# A nanobody against a bacterial thiol reductase

Target, a bacterial glutathione-dependent thiol reductase: MKPITIYGIPNCDTMKKARSWLEAHGVDYAFHDYKKAGIDAEGLAAWSKKVGWETLLNRAGTTFRKLADSDKQDLNEAKAIALMVAQPSLIKRPVLEIGGGKLLVGFKPETYATALPG

Starting nanobody, the binder: QVQLVESGGGLVQAGGSLRLSCAASGFTFSSNYFYWYRQAPGKEREWVAAINTDSSLIRYADSVKGRFTISRDNAKNTVYLQMNSLKPEDTAVYYCNVLYIYGDSSFKTYWGQGTQVTVSA

Modelled complex:
């Protein structure tokens, strides 16, 4: 049985809130740091099938805005995945992977409370 | 048929250097991003480095930044990983990886068989 895993980076306010919520509610979880371990294309493709590449790709942040125009033009699923593998900071955070293939992107206490045993 | 063949692994003392090569065939090399991953015994595979088509985007995992350099030679269809200042924690099988794009949502991932790197104290 694969453990519940939260993906992201440690110094993000939303990550801190999500991890604090999990700890306060007694949820055992593993933390996957994108910057230390990254993520591969196969993993991102599986996530994209569940939630869509547009949900996963962070276009709002400075990391995306600083990309060369050629990397930002004519985005599609395949190009977005290549970018996120190459630059994990472009992946929205947190991503919570729950047993049974369930995936939550971003943190809202209500969404976590609904998806996890209360 | 898409093939990736890694080479250049071996046994080296801590502080030493190795250069890994990934020879690619069966597809248009210059149109694809390349990645290095590694897997230590009993651990999950982890991302190490990435390079885009023209080397204008290069990224490293924090654990190797400043010590490893990814590069590519489009004329030789080869991706390299220069590994300097090696540490025992760099011991792993190193894998070359390509995300082969043939459509807007159509891609396949291909992996090499890996090359062992062992760093002794």
């Amino acid at each position: 049985m694969k453990p519940i895993t939260i993906y992201g980076i440690p110094n993000c306010d939303t990550m801190k809130k999500a991890r604090s919520w999990l700890e306060a509610h007694g949820v055992d979880y593993a933390f996957h740091d994108y910057k230390k371990a990254g993520i591969d294309a196969e993993g991102l493709a599986a996530w994209s099938k569940k939630v869509g590449w547009e949900t996963l790709l962070n276009r709002a942040g400075t990391t995306f805005r600083k990309l060369a125009d050629s990397d930002k033009q004519d985005l599609n699923e395949a190009k977005a995945i290549a970018l996120m593998v190459a630059q994990p900071s472009l992946i929205k955070r947190p991503v919570l992977e729950i047993g049974g293939g369930k995936l939550l992107v971003g943190f809202k206490p209500e969404t976590y409370a609904t998806a996890l045993p209360g | 048929q898409v093939q990736l063949v890694e080479s250049g692994g071996g046994l080296v003392q801590a502080g030493g250097s190795l250069r890994l090569s990934c020879a690619a065939s069966g597809f248009t090399f210059s149109s694809n991003y390349f990645y290095w991953y590694r897997q230590a015994p009993g651990k999950e595979r982890e991302w190490v480095a990435a390079i885009n088509t023209d080397s204008s985007l290069i990224r490293y995992a924090d654990s190797v930044k400043g010590r490893f350099t990814i590069s590519r030679d489009n004329a030789k269809n080869t991706v390299y990983l220069q590994m300097n200042s090696l540490k025992p924690e760099d011991t792993a099988v190193y894998y070359c990886n390509v995300l082969y794009i043939y459509g807007d949502s159509s891609f396949k991932t291909y992996w090499g068989q890996g090359t062992q790197v062992t760093v002794s104290a």

The site centers on an alanine-rich target helix running from Glu77 to Ala86, flanked by Ala41 and Ala45 and by a polar stretch that includes Ser70, Asp71 and Asn76. The nanobody meets it with its three binding loops, CDR1 to CDR3, and part of its framework. Residues are numbered sequentially along each chain, not by an antibody scheme.

None of these nanobodies was made or assayed, and all structures and binding effects are predictions. Each step edits the binder and is compared with the parent sequence, the best design up to that point.

## The loops around the central helix

Step 1, Phe107Val in CDR3, is predicted to impair binding greatly. The phenylalanine lies against target Ala45, Ala78 and Ile81, and the variant has no reliable modelled pose. In this parent sequence, the smaller valine may leave too much of that nonpolar patch uncovered.

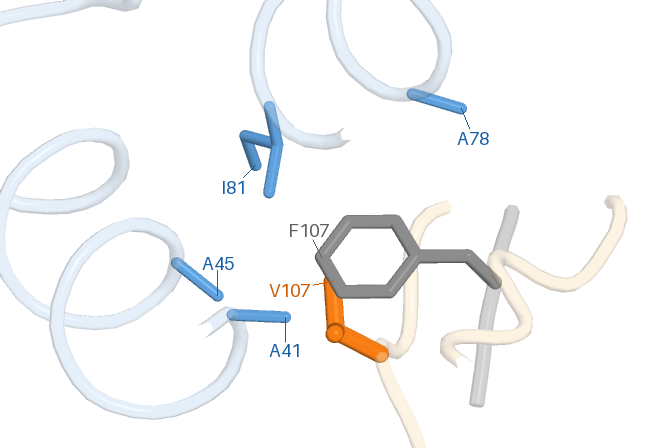
Phe107Val near target Ala45, Ala78 and Ile81, with the variant laid onto the earlier pose; the old side chain is gray, the new one orange and the target's residues blue. Only one of the repeated predictions is pictured each time, with dashes for its possible hydrogen bonds; the text counts only contacts that most of the models share.

Step 2, Tyr35Phe + Gly103Phe, gives a large predicted loss. In CDR1, Tyr35 hydrogen-bonds to the backbone of target Ala82 and rests on Ala82, Val85 and Ala86; phenylalanine lacks the hydroxyl for that bond. The other edit adds bulk where CDR3 grazes target Ala78. The variant cannot be placed with confidence, and either edit could be responsible.

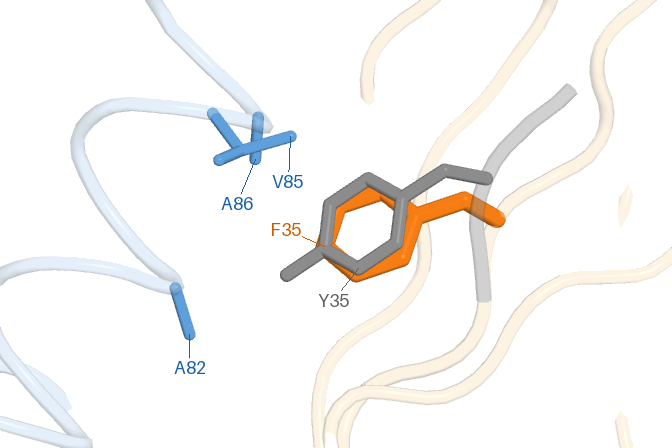
Tyr35Phe beside target Ala82, Val85 and Ala86.

Step 3, Asn52Lys + Ser105Tyr, is also predicted to impair binding severely. Asn52 in CDR2 only brushes target Asp71, as Ser105 in CDR3 does Glu77. Both replacements are larger and might crowd the interface, but no dependable pose is available to show it.

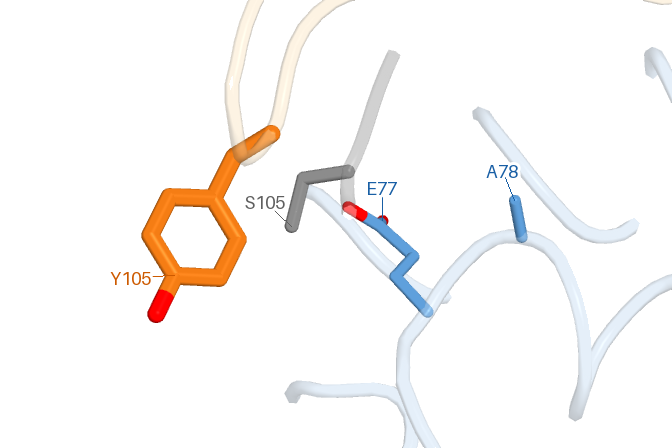
Ser105Tyr near target Glu77 and Ala78.

Step 4, Tyr35Phe + Ser105Asp, brings a predicted loss. The Tyr35 hydroxyl is again removed, and a negative charge is introduced near acidic target Glu77. Both are plausible costs, although the pose is uncertain.

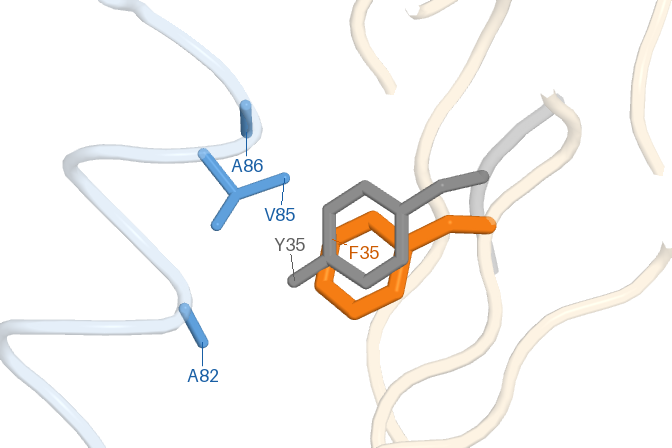
Tyr35Phe with target Ala82, Val85 and Ala86.

In step 5, Arg59Met + Asp104Tyr + Phe107Val, the predicted loss is large. The edits replace CDR2's Arg59, which lies on target Ala86 and Gln87, and CDR3's Asp104, which hydrogen-bonds to target Asn76. No convincing pose emerges, and since Phe107Val alone does the same, little can be learned about the other two.

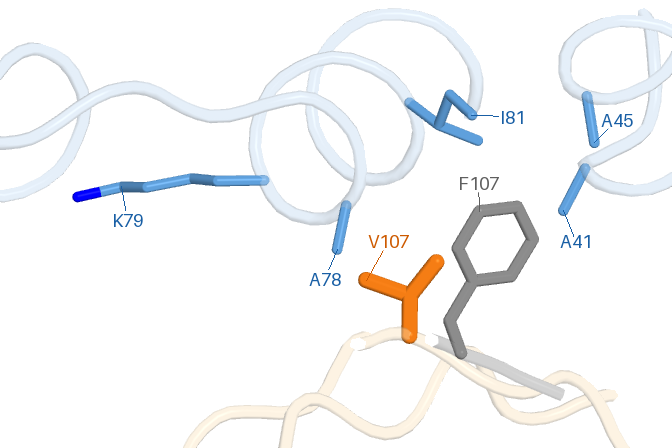
Phe107Val near target Ala45, Ala78 and Ile81, with the variant superimposed on the earlier pose.

Step 6, Tyr33Phe + Leu99Ile, is predicted to improve binding. In CDR1, position 33 gives up its hydrogen bond to target Asp71 but adds Leu83 to its contacts with Ala82 and Ala86. In CDR3, isoleucine keeps target Ala41 and Ile81 and also reaches Ala82 and Val85. Broader nonpolar coverage of the helix probably explains the gain, though neither edit can be credited alone. Both enter the parent sequence.

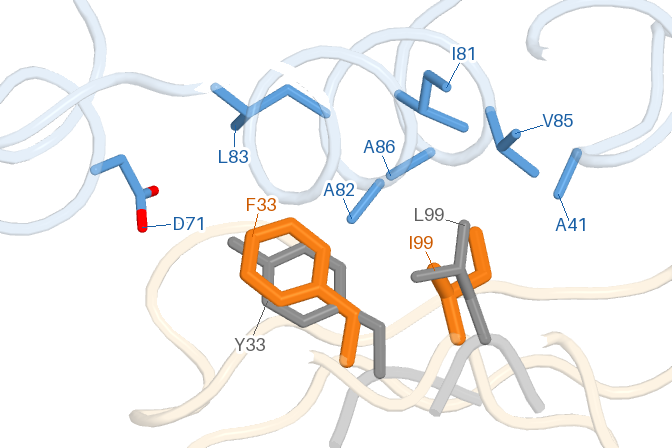
Tyr33Phe and Leu99Ile with target Asp71, Ile81, Ala82, Leu83 and Val85.

## CDR2 beside target Ser70 and Asp71

Step 7, Asp54Glu, leaves predicted binding about the same. The longer side chain turns a glancing contact with target Ser70 into a hydrogen bond, and binder Leu57 meets target Leu67. An exposed hydrogen bond may gain little over bonding to water. Asp54 stays.

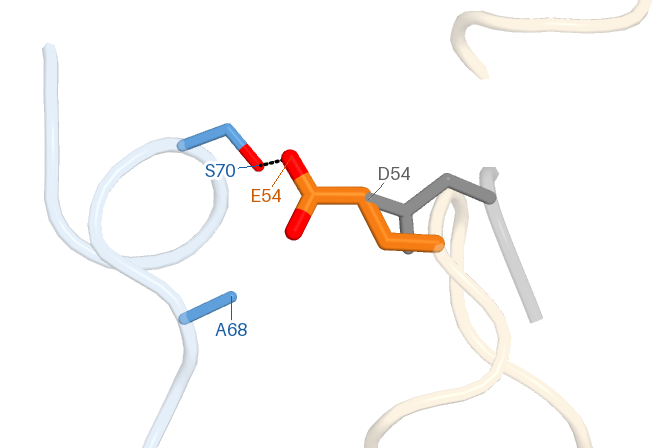
Asp54Glu near target Ala68 and Ser70.

Step 8, Asn52Ser, yields a predicted gain and is carried forward. In the current parent sequence Asn52 hydrogen-bonds to target Asp71, which serine hardly reaches. However, binder Ser56 now bonds to Asp71, and binder Asp54 to target Ser70. The smaller residue seems to let the loop settle closer, even though this brings Asp54 near the like charge of Asp71.

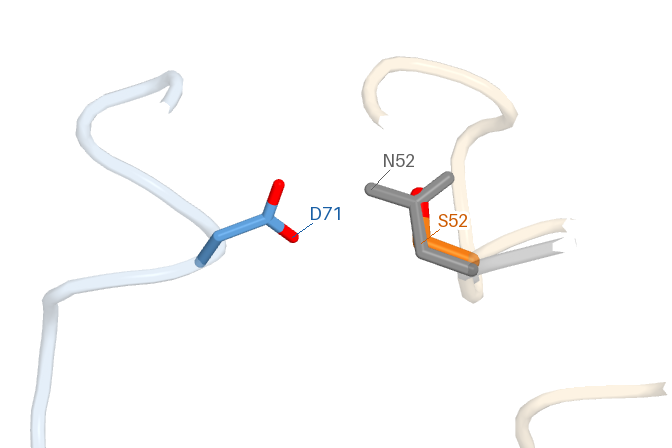
Asn52Ser beside target Asp71.

## CDR3 and its neighbors on the helical face

Step 9, Ser105Gly + Thr109Asp, is predicted to impair binding. These CDR3 positions lose their hydrogen bonds to target Glu77 and Glu42, respectively, and binder Asp54, Ser56 and Asp104 lose bonds too. Glycine may loosen the loop, while aspartate is a poor partner for a glutamate.

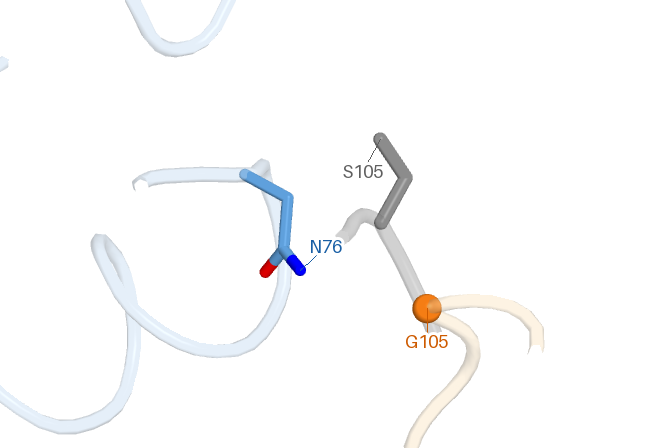
Ser105Gly near target Asn76, with the old binder laid onto the new pose.

Step 10, Arg59Lys + Phe107Thr, produces a large predicted loss. Arg59 now bonds to the backbone of target Ala86 and lies along Ala86, Gln87 and Pro88. Lysine keeps the charge but lacks arginine's flat, hydrogen-bonding tip, while threonine brings a hydroxyl to the nonpolar patch under Phe107. With no trustworthy pose, both explanations remain tentative.

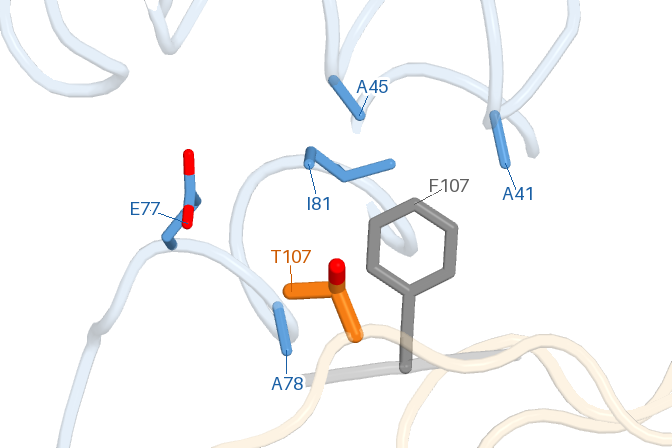
Phe107Thr near target Ala41, Ala45, Ala78 and Ile81.

Step 11, Tyr35Arg + Ile99Leu, is predicted to impair binding sharply. Arginine retains contact with target Val85 but loses Ala86 and the bond to the Ala82 backbone. Leucine keeps Ala82 but releases Ala41 and Val85. Thinner packing on the helix is the likely cost, perhaps compounded by a charge on a nonpolar surface.

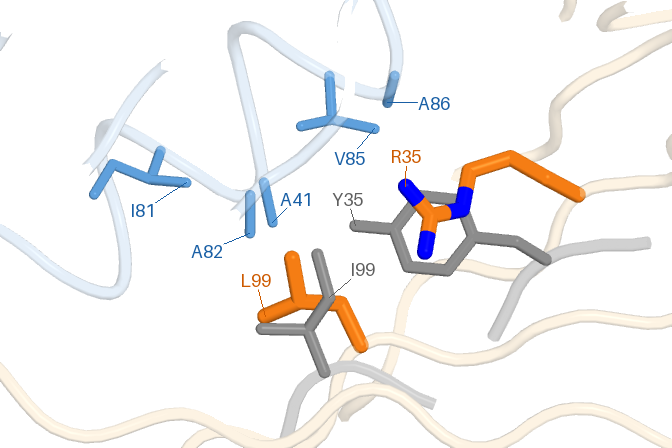
Tyr35Arg and Ile99Leu with target Ala41, Ala82, Val85 and Ala86.

For step 12, Phe33Tyr + Ser105Gly + Phe107Tyr, the result is a predicted loss. Tyr33 regains the bond to target Asp71 but leaves Ala86, and Tyr107 trades target Ala41 for Glu77. Gly105 makes no lasting contact, and binder Asp104 lets go of target Asn76. The restored bond apparently cannot offset the other changes.

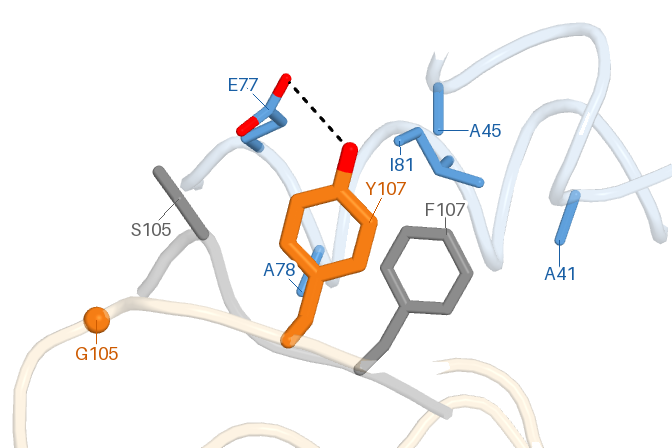
Phe107Tyr and Ser105Gly with target Ala41, Ala45, Glu77, Ala78 and Ile81.

## CDR2 and CDR3 on either side of the helix

Step 13, Thr53Pro + Asp54Ser + Phe107Val, is predicted to improve binding greatly, and all three edits join the parent sequence. Serine at position 54 removes the negative charge beside target Asp71 and bonds to it through both side chain and backbone. Binder Ser52 now bonds to Asp71 as well. Pro53 only skims the target but may stiffen CDR2.

Val107 keeps target Ala78 and Ile81 while giving up Ala41 and Ala45. This same edit gave a large predicted loss in step 1, so its effect may depend on the surrounding sequence, or the CDR2 edits may outweigh its cost.

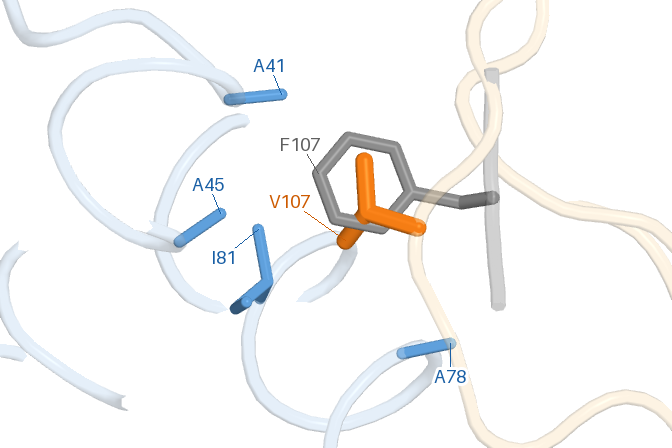
Phe107Val with target Ala41, Ala45, Ala78 and Ile81.

Step 14, Ser52Ala + Arg59Thr + Tyr100Ile, gives a large predicted loss. Alanine cannot form serine's bond to target Asp71, and binder Ser54 loses its bonds there too. Threonine no longer reaches target Pro88 or the Val85 backbone. In CDR3, isoleucine drops the tyrosine's contacts with target Ala78, Lys79 and Ala82. Any of these could contribute.

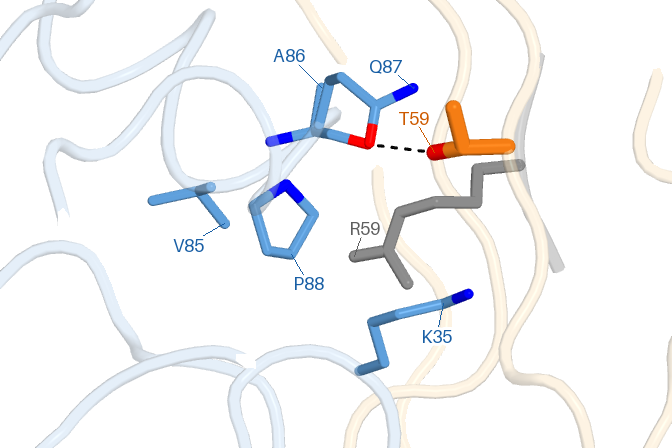
Arg59Thr near target Val85, Ala86, Gln87 and Pro88.

Step 15, Arg59Ser alone, is predicted to impair binding severely. Serine keeps a bond to the target Ala86 backbone but loses the one to Val85 and all packing on Ala86, Gln87 and Pro88. This isolated edit suggests that arginine's long reach across the end of the helix matters.

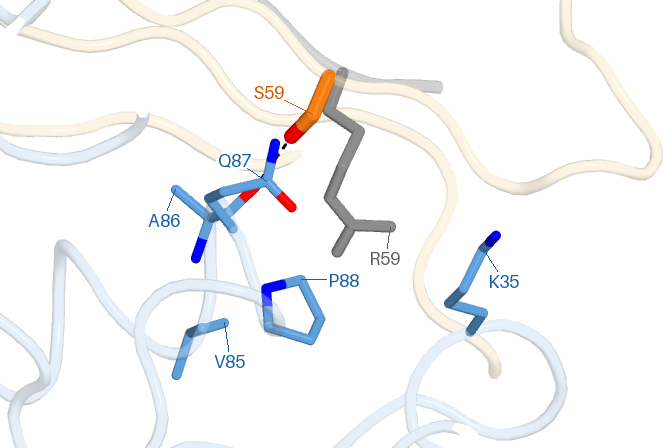
Arg59Ser near target Val85, Ala86, Gln87 and Pro88.

Step 16, Tyr100Asp, makes little predicted difference and is not kept. The ring's packing on target Ala78, Lys79 and Ala82 disappears, but binder Ile101 takes up Ala78 and Lys79 and bonds to target Asn76 through its backbone. CDR3 appears able to compensate, which hints that step 14's loss arose mainly in CDR2.

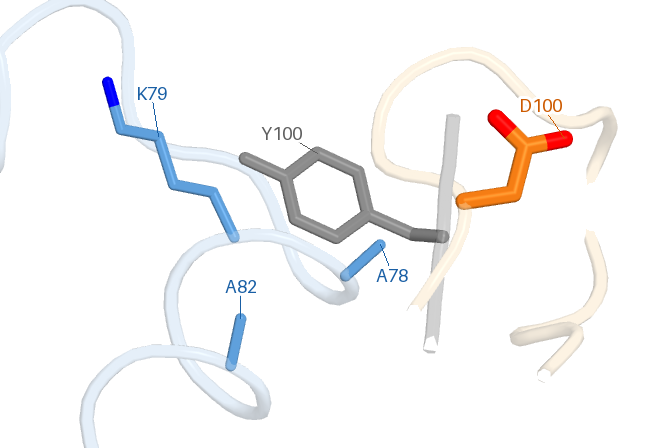
Tyr100Asp beside target Ala78, Lys79 and Ala82.

## The interface as a whole

The best design comes from step 13 and carries Tyr33Phe + Asn52Ser + Thr53Pro + Asp54Ser + Leu99Ile + Phe107Val. Its interface is modelled with confidence, and its predicted gain over the start is large.

Final nanobody: QVQLVESGGGLVQAGGSLRLSCAASGFTFSSNFFYWYRQAPGKEREWVAAISPSSSLIRYADSVKGRFTISRDNAKNTVYLQMNSLKPEDTAVYYCNVIYIYGDSSVKTYWGQGTQVTVSA

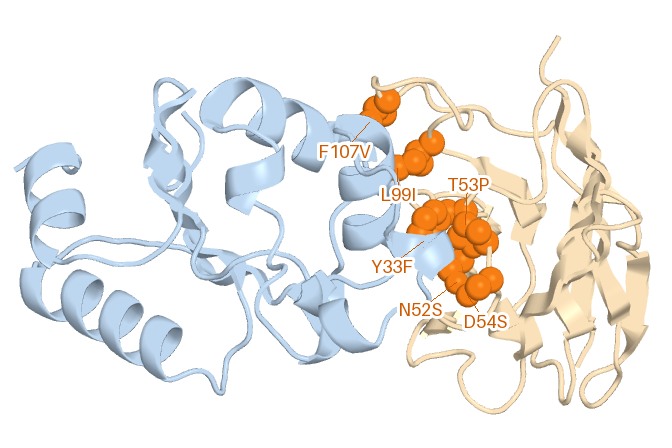
The final complex, with the target pale blue, the binder pale orange and side chains that differ from the start as orange spheres.

The predictions favor a nonpolar cover for the target's alanine-rich helix, supplied by binder Phe33, Ile99 and the ring of Tyr35, whose hydroxyl bonds to the target Ala82 backbone. Position 107 suits a hydrophobic residue over target Ala78 and Ile81, with valine favored only alongside the other final edits. Position 100 is more tolerant.

At the edges, the predictions favor small, neutral hydrogen-bond donors at binder positions 52, 54 and 56 around target Asp71, and a long arginine at 59 spanning target Val85 to Pro88. The clearest change to avoid is shortening Arg59. On evidence from combined edits, it is also prudent to avoid replacing Tyr35 or Ser105, or placing acidic side chains against the target's own acids.